# A minibinder against a Chloroflexota DUF1893 protein

## The starting design and how it sits

The target is a DUF1893 domain-containing protein from Chloroflexota, and the binder is a 93-residue helical minibinder. Every structure and binding outcome described here is computed rather than measured.

Target sequence: MEDIDLARSLLKDDKQHLVIVKKGQVLFTSRERGIAPFFQAVKSMEKDLHNAAVADRVVGLAVAMLCLHARIASVYGGIASQKALDMLKKKGVAVSSGNTVPYISNYDGTDLCPFEKLAESCRKPSQLFAALLALFAEGGQ

Starting binder sequence: SAEEARARMERVKARAKELREAGEKPGRKDVSNIVDAVVGDSMTGAEKRLLASLVYRHDNGEDVSPDFGRIKDMKQREDMVTGFVKAIEIIEN

Predicted complex (target, then binder):
Amino acid sequence: MEDIDLARSLLKDDKQHLVIVKKGQVLFTSRERGIAPFFQAVKSMEKDLHNAAVADRVVGLAVAMLCLHARIASVYGGIASQKALDMLKKKGVAVSSGNTVPYISNYDGTDLCPFEKLAESCRKPSQLFAALLALFAEGGQ
Amino acid sequence: SAEEARARMERVKARAKELREAGEKPGRKDVSNIVDAVVGDSMTGAEKRLLASLVYRHDNGEDVSPDFGRIKDMKQREDMVTGFVKAIEIIEN
């Protein structure tokens, strides 16, 4: 079974929102919505995520850029935005989705999700990661 | 005015492009001009000076995330991060 197939099965069968698998091992799971769990996993695990498979219920530009920053090899999105799919494909990431949408909206559907708006301002994955470091930073230690 | 703001933005973008093509990094005044173009009147002078410092230090390899962590008002922090990303975008692209 491919790492991505295991990740997808846990996304569906175990009601996870995010699953990360590498070399047949589940490295990280979360049932929490939003980008914060994935960001924390990327920050804490660093090179351990290289070549991993990621299944996430919602893959927009922000998630795609985090995947590129972490050098993820394959991605499945339950819902994925077209720009996220295009970016991942262009960079050589194996990617598929259950449903493809033009963009990921905010809760009301009136605008882009705040993290998608932030990702739209970035040209490189490293810029998005720096922005998330700033947003989730703890005060002056 | 809108025309003045547009001209200022085009000027800082042109200058950043010159520096990139020359293989040079923007100096402190270049960064200050970029921040001013990006945020305009939406920030105070003190906020602009802080943001310019954060952009400059980041562009020179410093991790500025602890400085953002000291901004306890989350709306202020979000506005500063938005300005930071937009300024870095002008510098790098």
């Amino acid at each position: 079974m491919e790492d991505i197939d295991l990740a997808r099965s846990l996304l569906k069968d175990d009601k996870q929102h995010l699953v990360i698998v590498k070399k047949g091992q589940v490295l990280f799971t979360s049932r929490e919505r939003g980008i914060a769990p994935f960001f924390q996993a990327v920050k804490s695990m660093e090179k351990d995520l290289h070549n991993a498979a990621v299944a996430d219920r919602v893959v927009g530009l922000a998630v795609a850029m985090l995947c590129l920053h972490a050098r993820i090899a394959s991605v499945y999105g339950g819902i994925a935005s077209q720009k996220a799919l295009d970016m991942l494909k262009k960079k050589g990431v194996a990617v598929s989705s259950g449903n493809t949408v033009p963009y990921i909206s905010n809760y009301d559907g009136t605008d882009l999700c705040p993290f998608e708006k932030l990702a739209e301002s970035c040209r490189k994955p490293s810029q998005l990661f720096a922005a998330l470091l700033a947003l989730f930073a703890e005060g002056g230690q | 005015s809108a025309e003045e703001a547009r001209a200022r933005m085009e000027r800082v973008k042109a200058r950043a492009k010159e520096l990139r093509e020359a293989g040079e990094k923007p100096g402190r005044k270049d960064v200050s001009n970029i921040v001013d173009a990006v945020v305009g009147d939406s920030m105070t002078g003190a906020e602009k000076r802080l943001l310019a410092s954060l952009v400059y230090r980041h562009d020179n390899g410093e991790d500025v995330s602890p400085d953002f962590g000291r901004i306890k008002d989350m709306k202020q922090r979000e506005d500063m991060v938005t300005g930071f990303v937009k300024a870095i975008e002008i510098i790098e692209n």

The binder lays helix 5 across a mostly helical surface near the target's C-terminus. At one end, binder Arg77 hydrogen-bonds to the backbone of target Leu135 and Ala137, and both it and binder Glu78 rest against that leucine. In the middle, binder Val81 meets target Ala131, Ala134 and Leu135, while binder Val85 meets target Ser121, Cys122 and Ala131. At the far end, binder Glu89 forms a salt bridge with target Arg123, binder Asn93 leans on the same arginine, and binder Glu92 hydrogen-bonds to target Gln127.

Helix 4 supplies a flank. Binder Ser65 and Phe68 touch target Leu133 and Ala134 respectively, and binder Gly69 shares a backbone hydrogen bond with target Gly139.

Each candidate is built on the best design so far, called the reference, and compared with it. Mutations always refer to the binder.

## The C-terminal end of helix 5

Glu92Lys is expected to lower affinity for the target sharply. The glutamate hydrogen-bonds to target Gln127, whereas the lysine variant cannot be placed on the target with confidence. The charge reversal may be unwelcome near target Arg123 and Lys124.

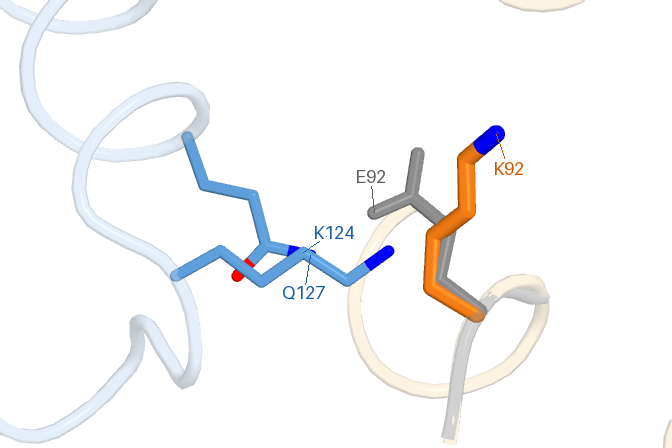
Glu92Lys is overlaid on the reference pose beside target Lys124 and Gln127, with the old side chain gray, the new one orange and target residues blue. These views use one predicted model apiece and draw its polar contacts as dashes; the discussion ignores those that don't recur across predictions.

Under Glu89Asn, predicted affinity moves strongly upward. The salt bridge to target Arg123 disappears, but the asparagine still lies against that residue and gains a hydrogen bond to the backbone of target Ser121. A short amide, which can donate a hydrogen bond, seems to suit this spot better than a longer acid. This candidate becomes the reference.

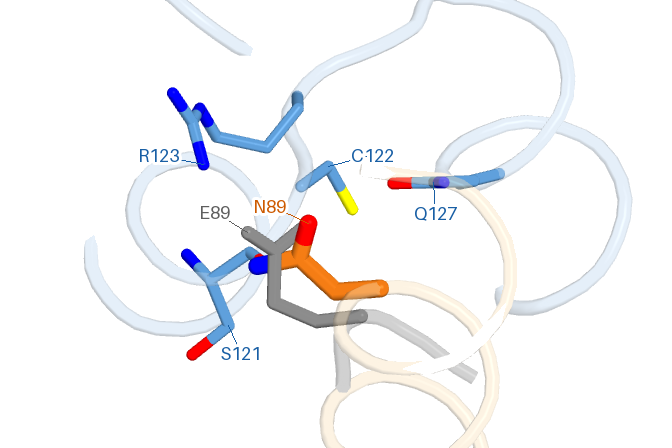
Glu89Asn is shown with target Ser121, Cys122, Arg123 and Gln127.

The binder is next altered by Asp59His + Ile88Val, and its modelled grip loosens greatly. Position 59, in helix 3, has no stable target contact before or after, while position 88 loses its packing against target Gln127. Binder Asn89 replaces Glu92 as that glutamine's hydrogen-bond partner, and binder Ser65 and Val85 part from target Leu133 and Ala131 respectively. This candidate alone cannot apportion the loss between its mutations.

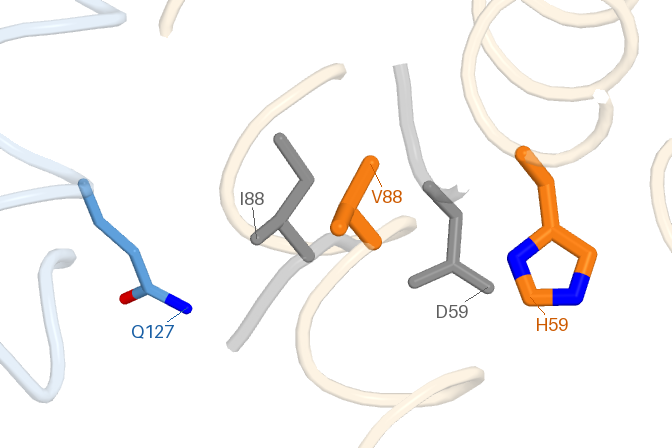
Asp59His + Ile88Val is shown with target Gln127.

The Ile88Val variant on its own looks like a far worse binder than the reference in the prediction, so the histidine is not needed to explain the previous drop. Valine, one carbon smaller, only grazes target Gln127, and binder Val85 again loses target Ala131. The isoleucine may help seat this stretch of the helix in the current reference.

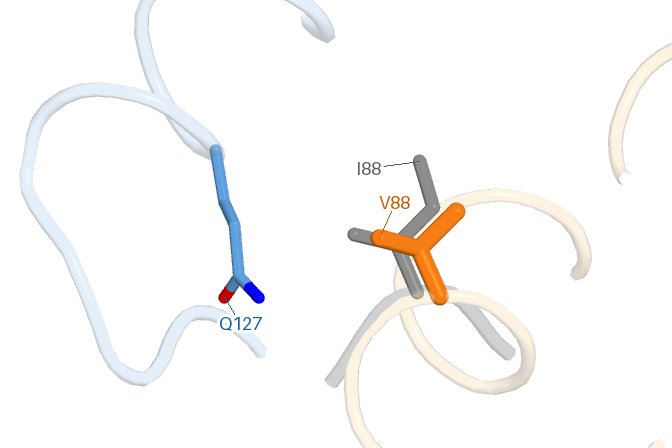
Ile88Val is shown with target Gln127.

## The helix 4 flank and the edge of helix 5

With Ser65Glu, the binder likely ranks far below the reference in predicted binding. Glutamate keeps the contact with target Leu133, and binder Asn89 gains a hydrogen bond to target Gln127. However, binder Gly69 loses its bond to target Gly139, and binder Val85 and Ile88 come away from target Ala131 and Gln127. A larger, charged group beside a nonpolar patch plausibly disturbs how both helices sit.

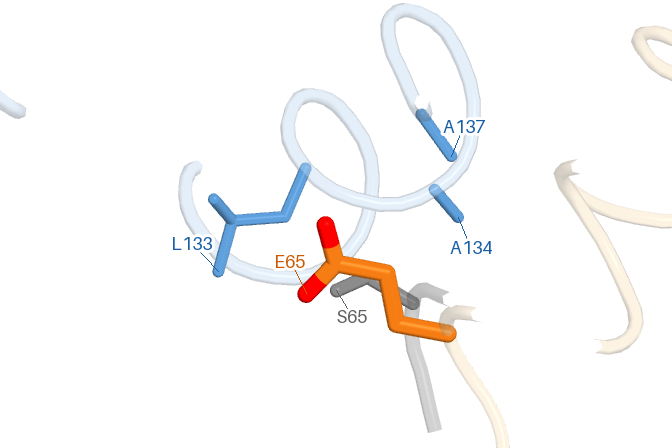
Ser65Glu is shown with target Leu133, Ala134 and Ala137.

Phe84Trp + Ile88Leu is expected to leave affinity about intact. The tryptophan settles against target Ala130, which the phenylalanine hardly reaches, but the leucine gives up target Gln127 and binder Val85 loses target Ala131. A gain and a loss may be cancelling, although neither mutation is tested alone. The pair is not carried forward.

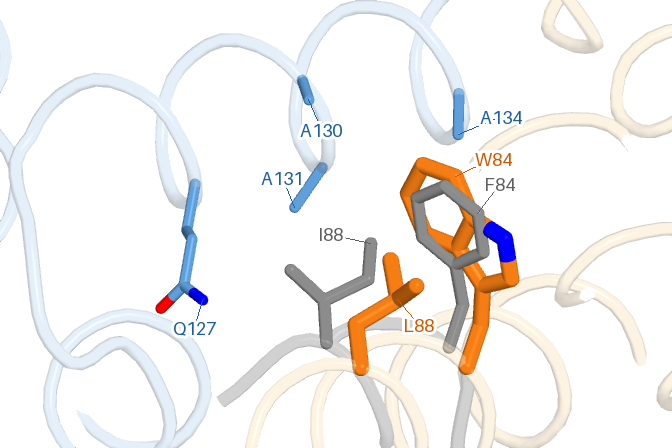
Phe84Trp + Ile88Leu is shown with target Gln127, Ala130, Ala131 and Ala134.

## Around target Ala134 and Leu135

Under Arg77Glu, computed affinity moves steeply downward. The arginine lies along target Leu135 and hydrogen-bonds to the backbone there and at target Ala137, while the variant has no dependable bound arrangement. Glutamate cannot donate hydrogen bonds to backbone carbonyls, which probably contributes.

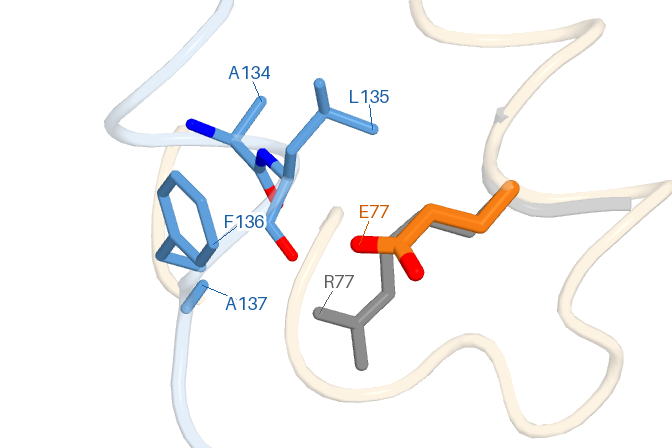
Arg77Glu is overlaid on the reference pose beside target Ala134, Leu135, Phe136 and Ala137.

When the binder is altered by Arg77His, its predicted grip is also much loosened. Again the model finds no convincing complex. Histidine can donate a hydrogen bond but is short and mostly uncharged, so the two replacements together suggest a need for arginine's reach and guanidinium group.

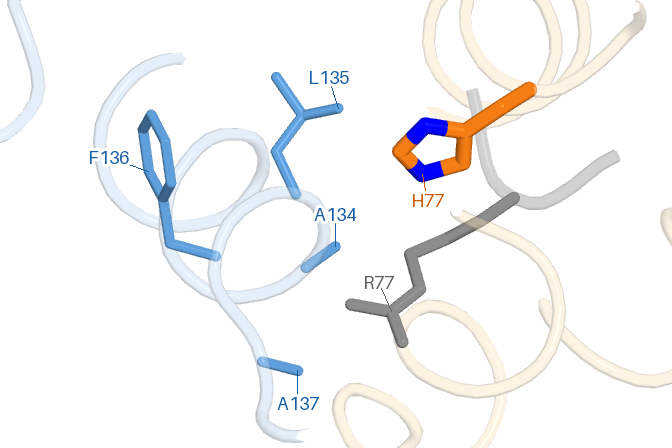
Arg77His is shown with target Ala134, Leu135, Phe136 and Ala137.

The Glu78Met + Ile88Val variant looks, as modelled, like a better binder than the reference. Where the glutamate touches only target Leu135, methionine extends across a hydrophobic patch of target Pro114, Phe115, Leu118 and Leu135. Binder Val88 makes no lasting contact, but target Gln127 now packs with binder Val85 and hydrogen-bonds to binder Asn89 instead of Glu92. Binder Asn93 gains a hydrogen bond to target Arg123, while binder Ser65 and Val85 let go of target Leu133 and Ala131.

Because Ile88Val alone is harmful on the same background, the gain points to the methionine, probably through burial of nonpolar surface. Both mutations pass into the new reference.

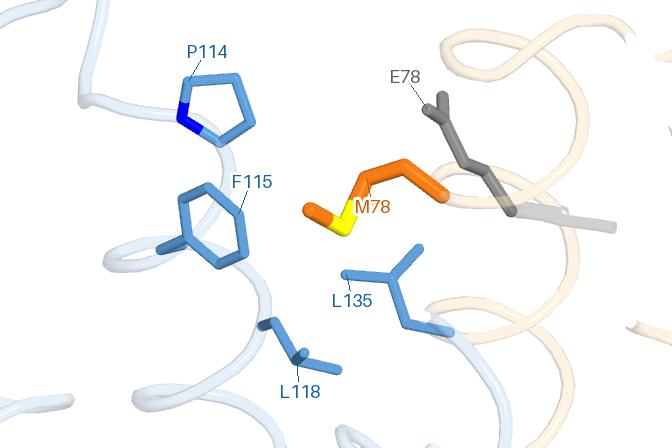
Glu78Met is shown with target Pro114, Phe115, Leu118 and Leu135.

With Phe68Leu, the binder is predicted to rank far below the reference. The ring rests on target Ala134, which leucine scarcely brushes. The binder shifts, breaking the bond from its Gly69 to target Gly139 and the contact of its Val81 with target Ala134. The aromatic side chain appears to brace the helix 4 flank.

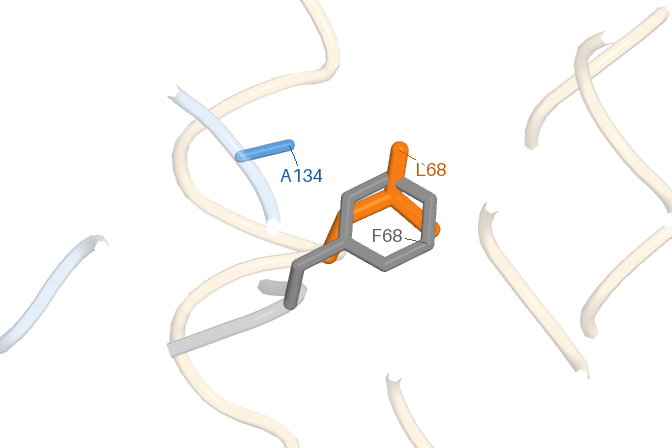
Phe68Leu is shown with target Ala134.

Met78Ala + Val81Ile is expected to lower affinity substantially. Alanine leaves target Phe115 and Leu118 and keeps only faint contact with target Pro114 and Leu135. Isoleucine retains target Ala131 and Ala134 and adds Leu135, yet binder Gly69 and Asn93 lose their hydrogen bonds to the target. Uncovering the hydrophobic patch is the likelier cause, though the isoleucine's own effect is not isolated.

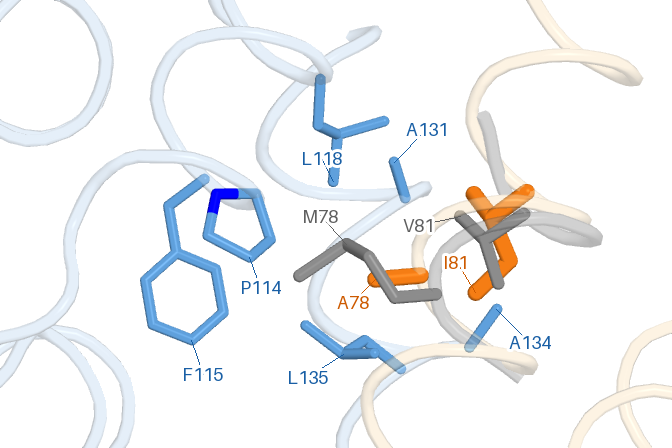
Met78Ala + Val81Ile is shown with target Pro114, Phe115, Leu118, Ala131, Ala134 and Leu135.

## Around target Ser121

Under Thr82Leu, predicted affinity falls a long way. The threonine sits at the very edge of contact with target Leu118 and Ser121, and the leucine variant yields no reliable placement. Such light contacts do not explain the drop, though there may be too little room for a larger side chain.

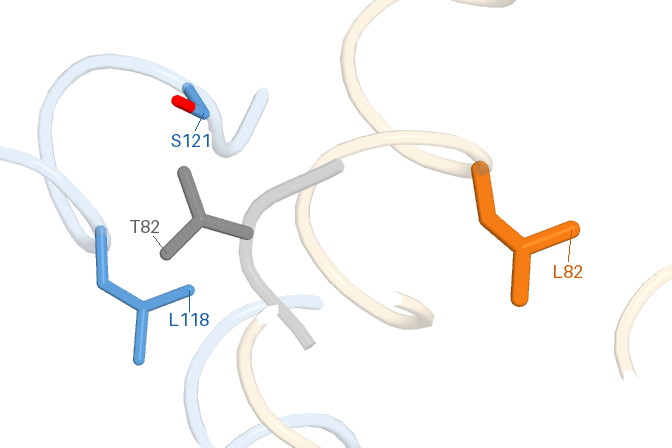
Thr82Leu is overlaid on the reference pose beside target Leu118 and Ser121.

The binder is altered by Asn89Thr, and its computed grip is greatly weakened. The asparagine links the backbone of target Ser121 with target Gln127 while lying against target Arg123; with threonine, the binding mode becomes uncertain. Since glutamate also fares worse here, polarity alone seems insufficient, and the amide's length and geometry probably matter.

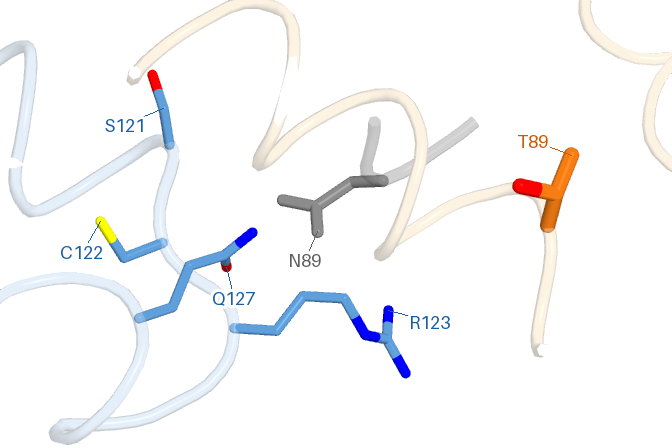
Asn89Thr is overlaid on the reference pose beside target Ser121, Cys122, Arg123 and Gln127.

## Helix 2 and the face over target Ala134

The Arg28Pro variant looks like neither a better nor a worse binder than the reference in the prediction. Neither residue at this helix 2 position holds a contact with the target, which fits the result, although proline can strain a helix. The reference keeps its arginine.

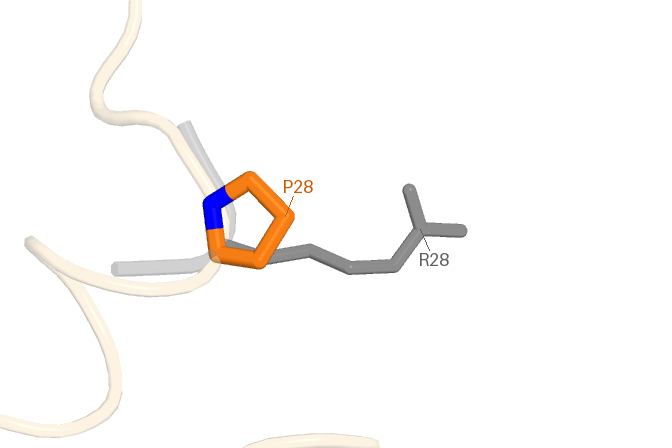
Arg28Pro is shown with no target residue near enough to draw.

With Met74Phe + Val81Lys, the binder likely ranks far below the reference in modelled affinity. Binder Met74 normally rests on target Leu135, and binder Val81 on target Ala131 and Ala134, but this candidate gives no trustworthy complex. Burying a lysine against those alanines would be costly, though crowding by the phenylalanine cannot be excluded.

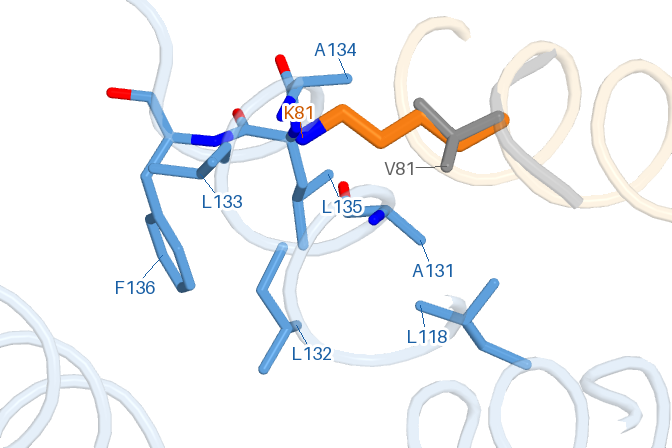
Val81Lys is overlaid on the reference pose beside target Leu118 and Ala131 through Phe136.

Ser65Val is expected to raise affinity for the target. In the current reference the serine only skims target Ala134 and Ala137, whereas valine packs against Ala134. Together with the earlier glutamate result, this suggests a preference for a compact nonpolar group. The mutation is kept.

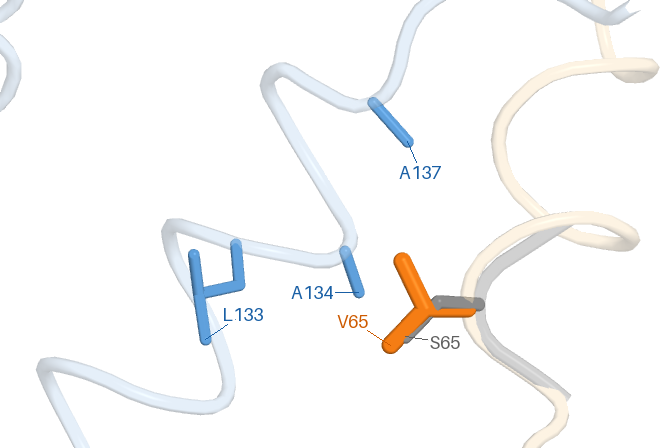
Ser65Val is shown with target Leu133, Ala134 and Ala137.

## The whole interface

The best design overall carries Ser65Val + Glu78Met + Ile88Val + Glu89Asn. It is predicted to bind far better than the start, with a confidently modelled interface.

Final binder sequence: SAEEARARMERVKARAKELREAGEKPGRKDVSNIVDAVVGDSMTGAEKRLLASLVYRHDNGEDVVPDFGRIKDMKQRMDMVTGFVKAVNIIEN

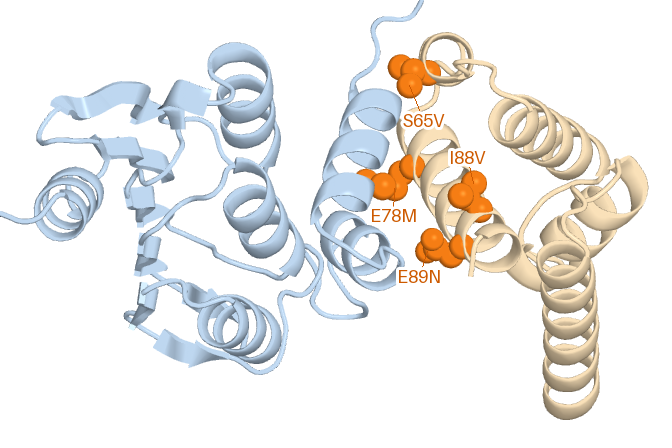
The final complex is shown with the target pale blue, the binder pale orange and the side chains that differ from the start as orange spheres.

The predictions favor a nonpolar center held between polar anchors that reach the target's backbone. On the binder, the anchors are the long hydrogen-bond donor Arg77 and the short amide Asn89. Between them, flexible Met78 covers the patch around target Phe115 and Leu118, and binder Val81 and Val85 provide compact packing. On the flank, aromatic Phe68 and small, nonpolar Val65 meet target Ala134, while binder Gly69 and Lys72 hydrogen-bond to the backbone of target Gly139.

The predictions disfavor replacing either anchor, shrinking binder position 68, and placing glutamate at 65, leucine at 82 or lysine at 92. Paired mutations also cast doubt on alanine at 78 and lysine at 81. Binder Val88 is not a feature to copy on its own merits: it comes along with Met78, and alone it sharply lowers predicted affinity.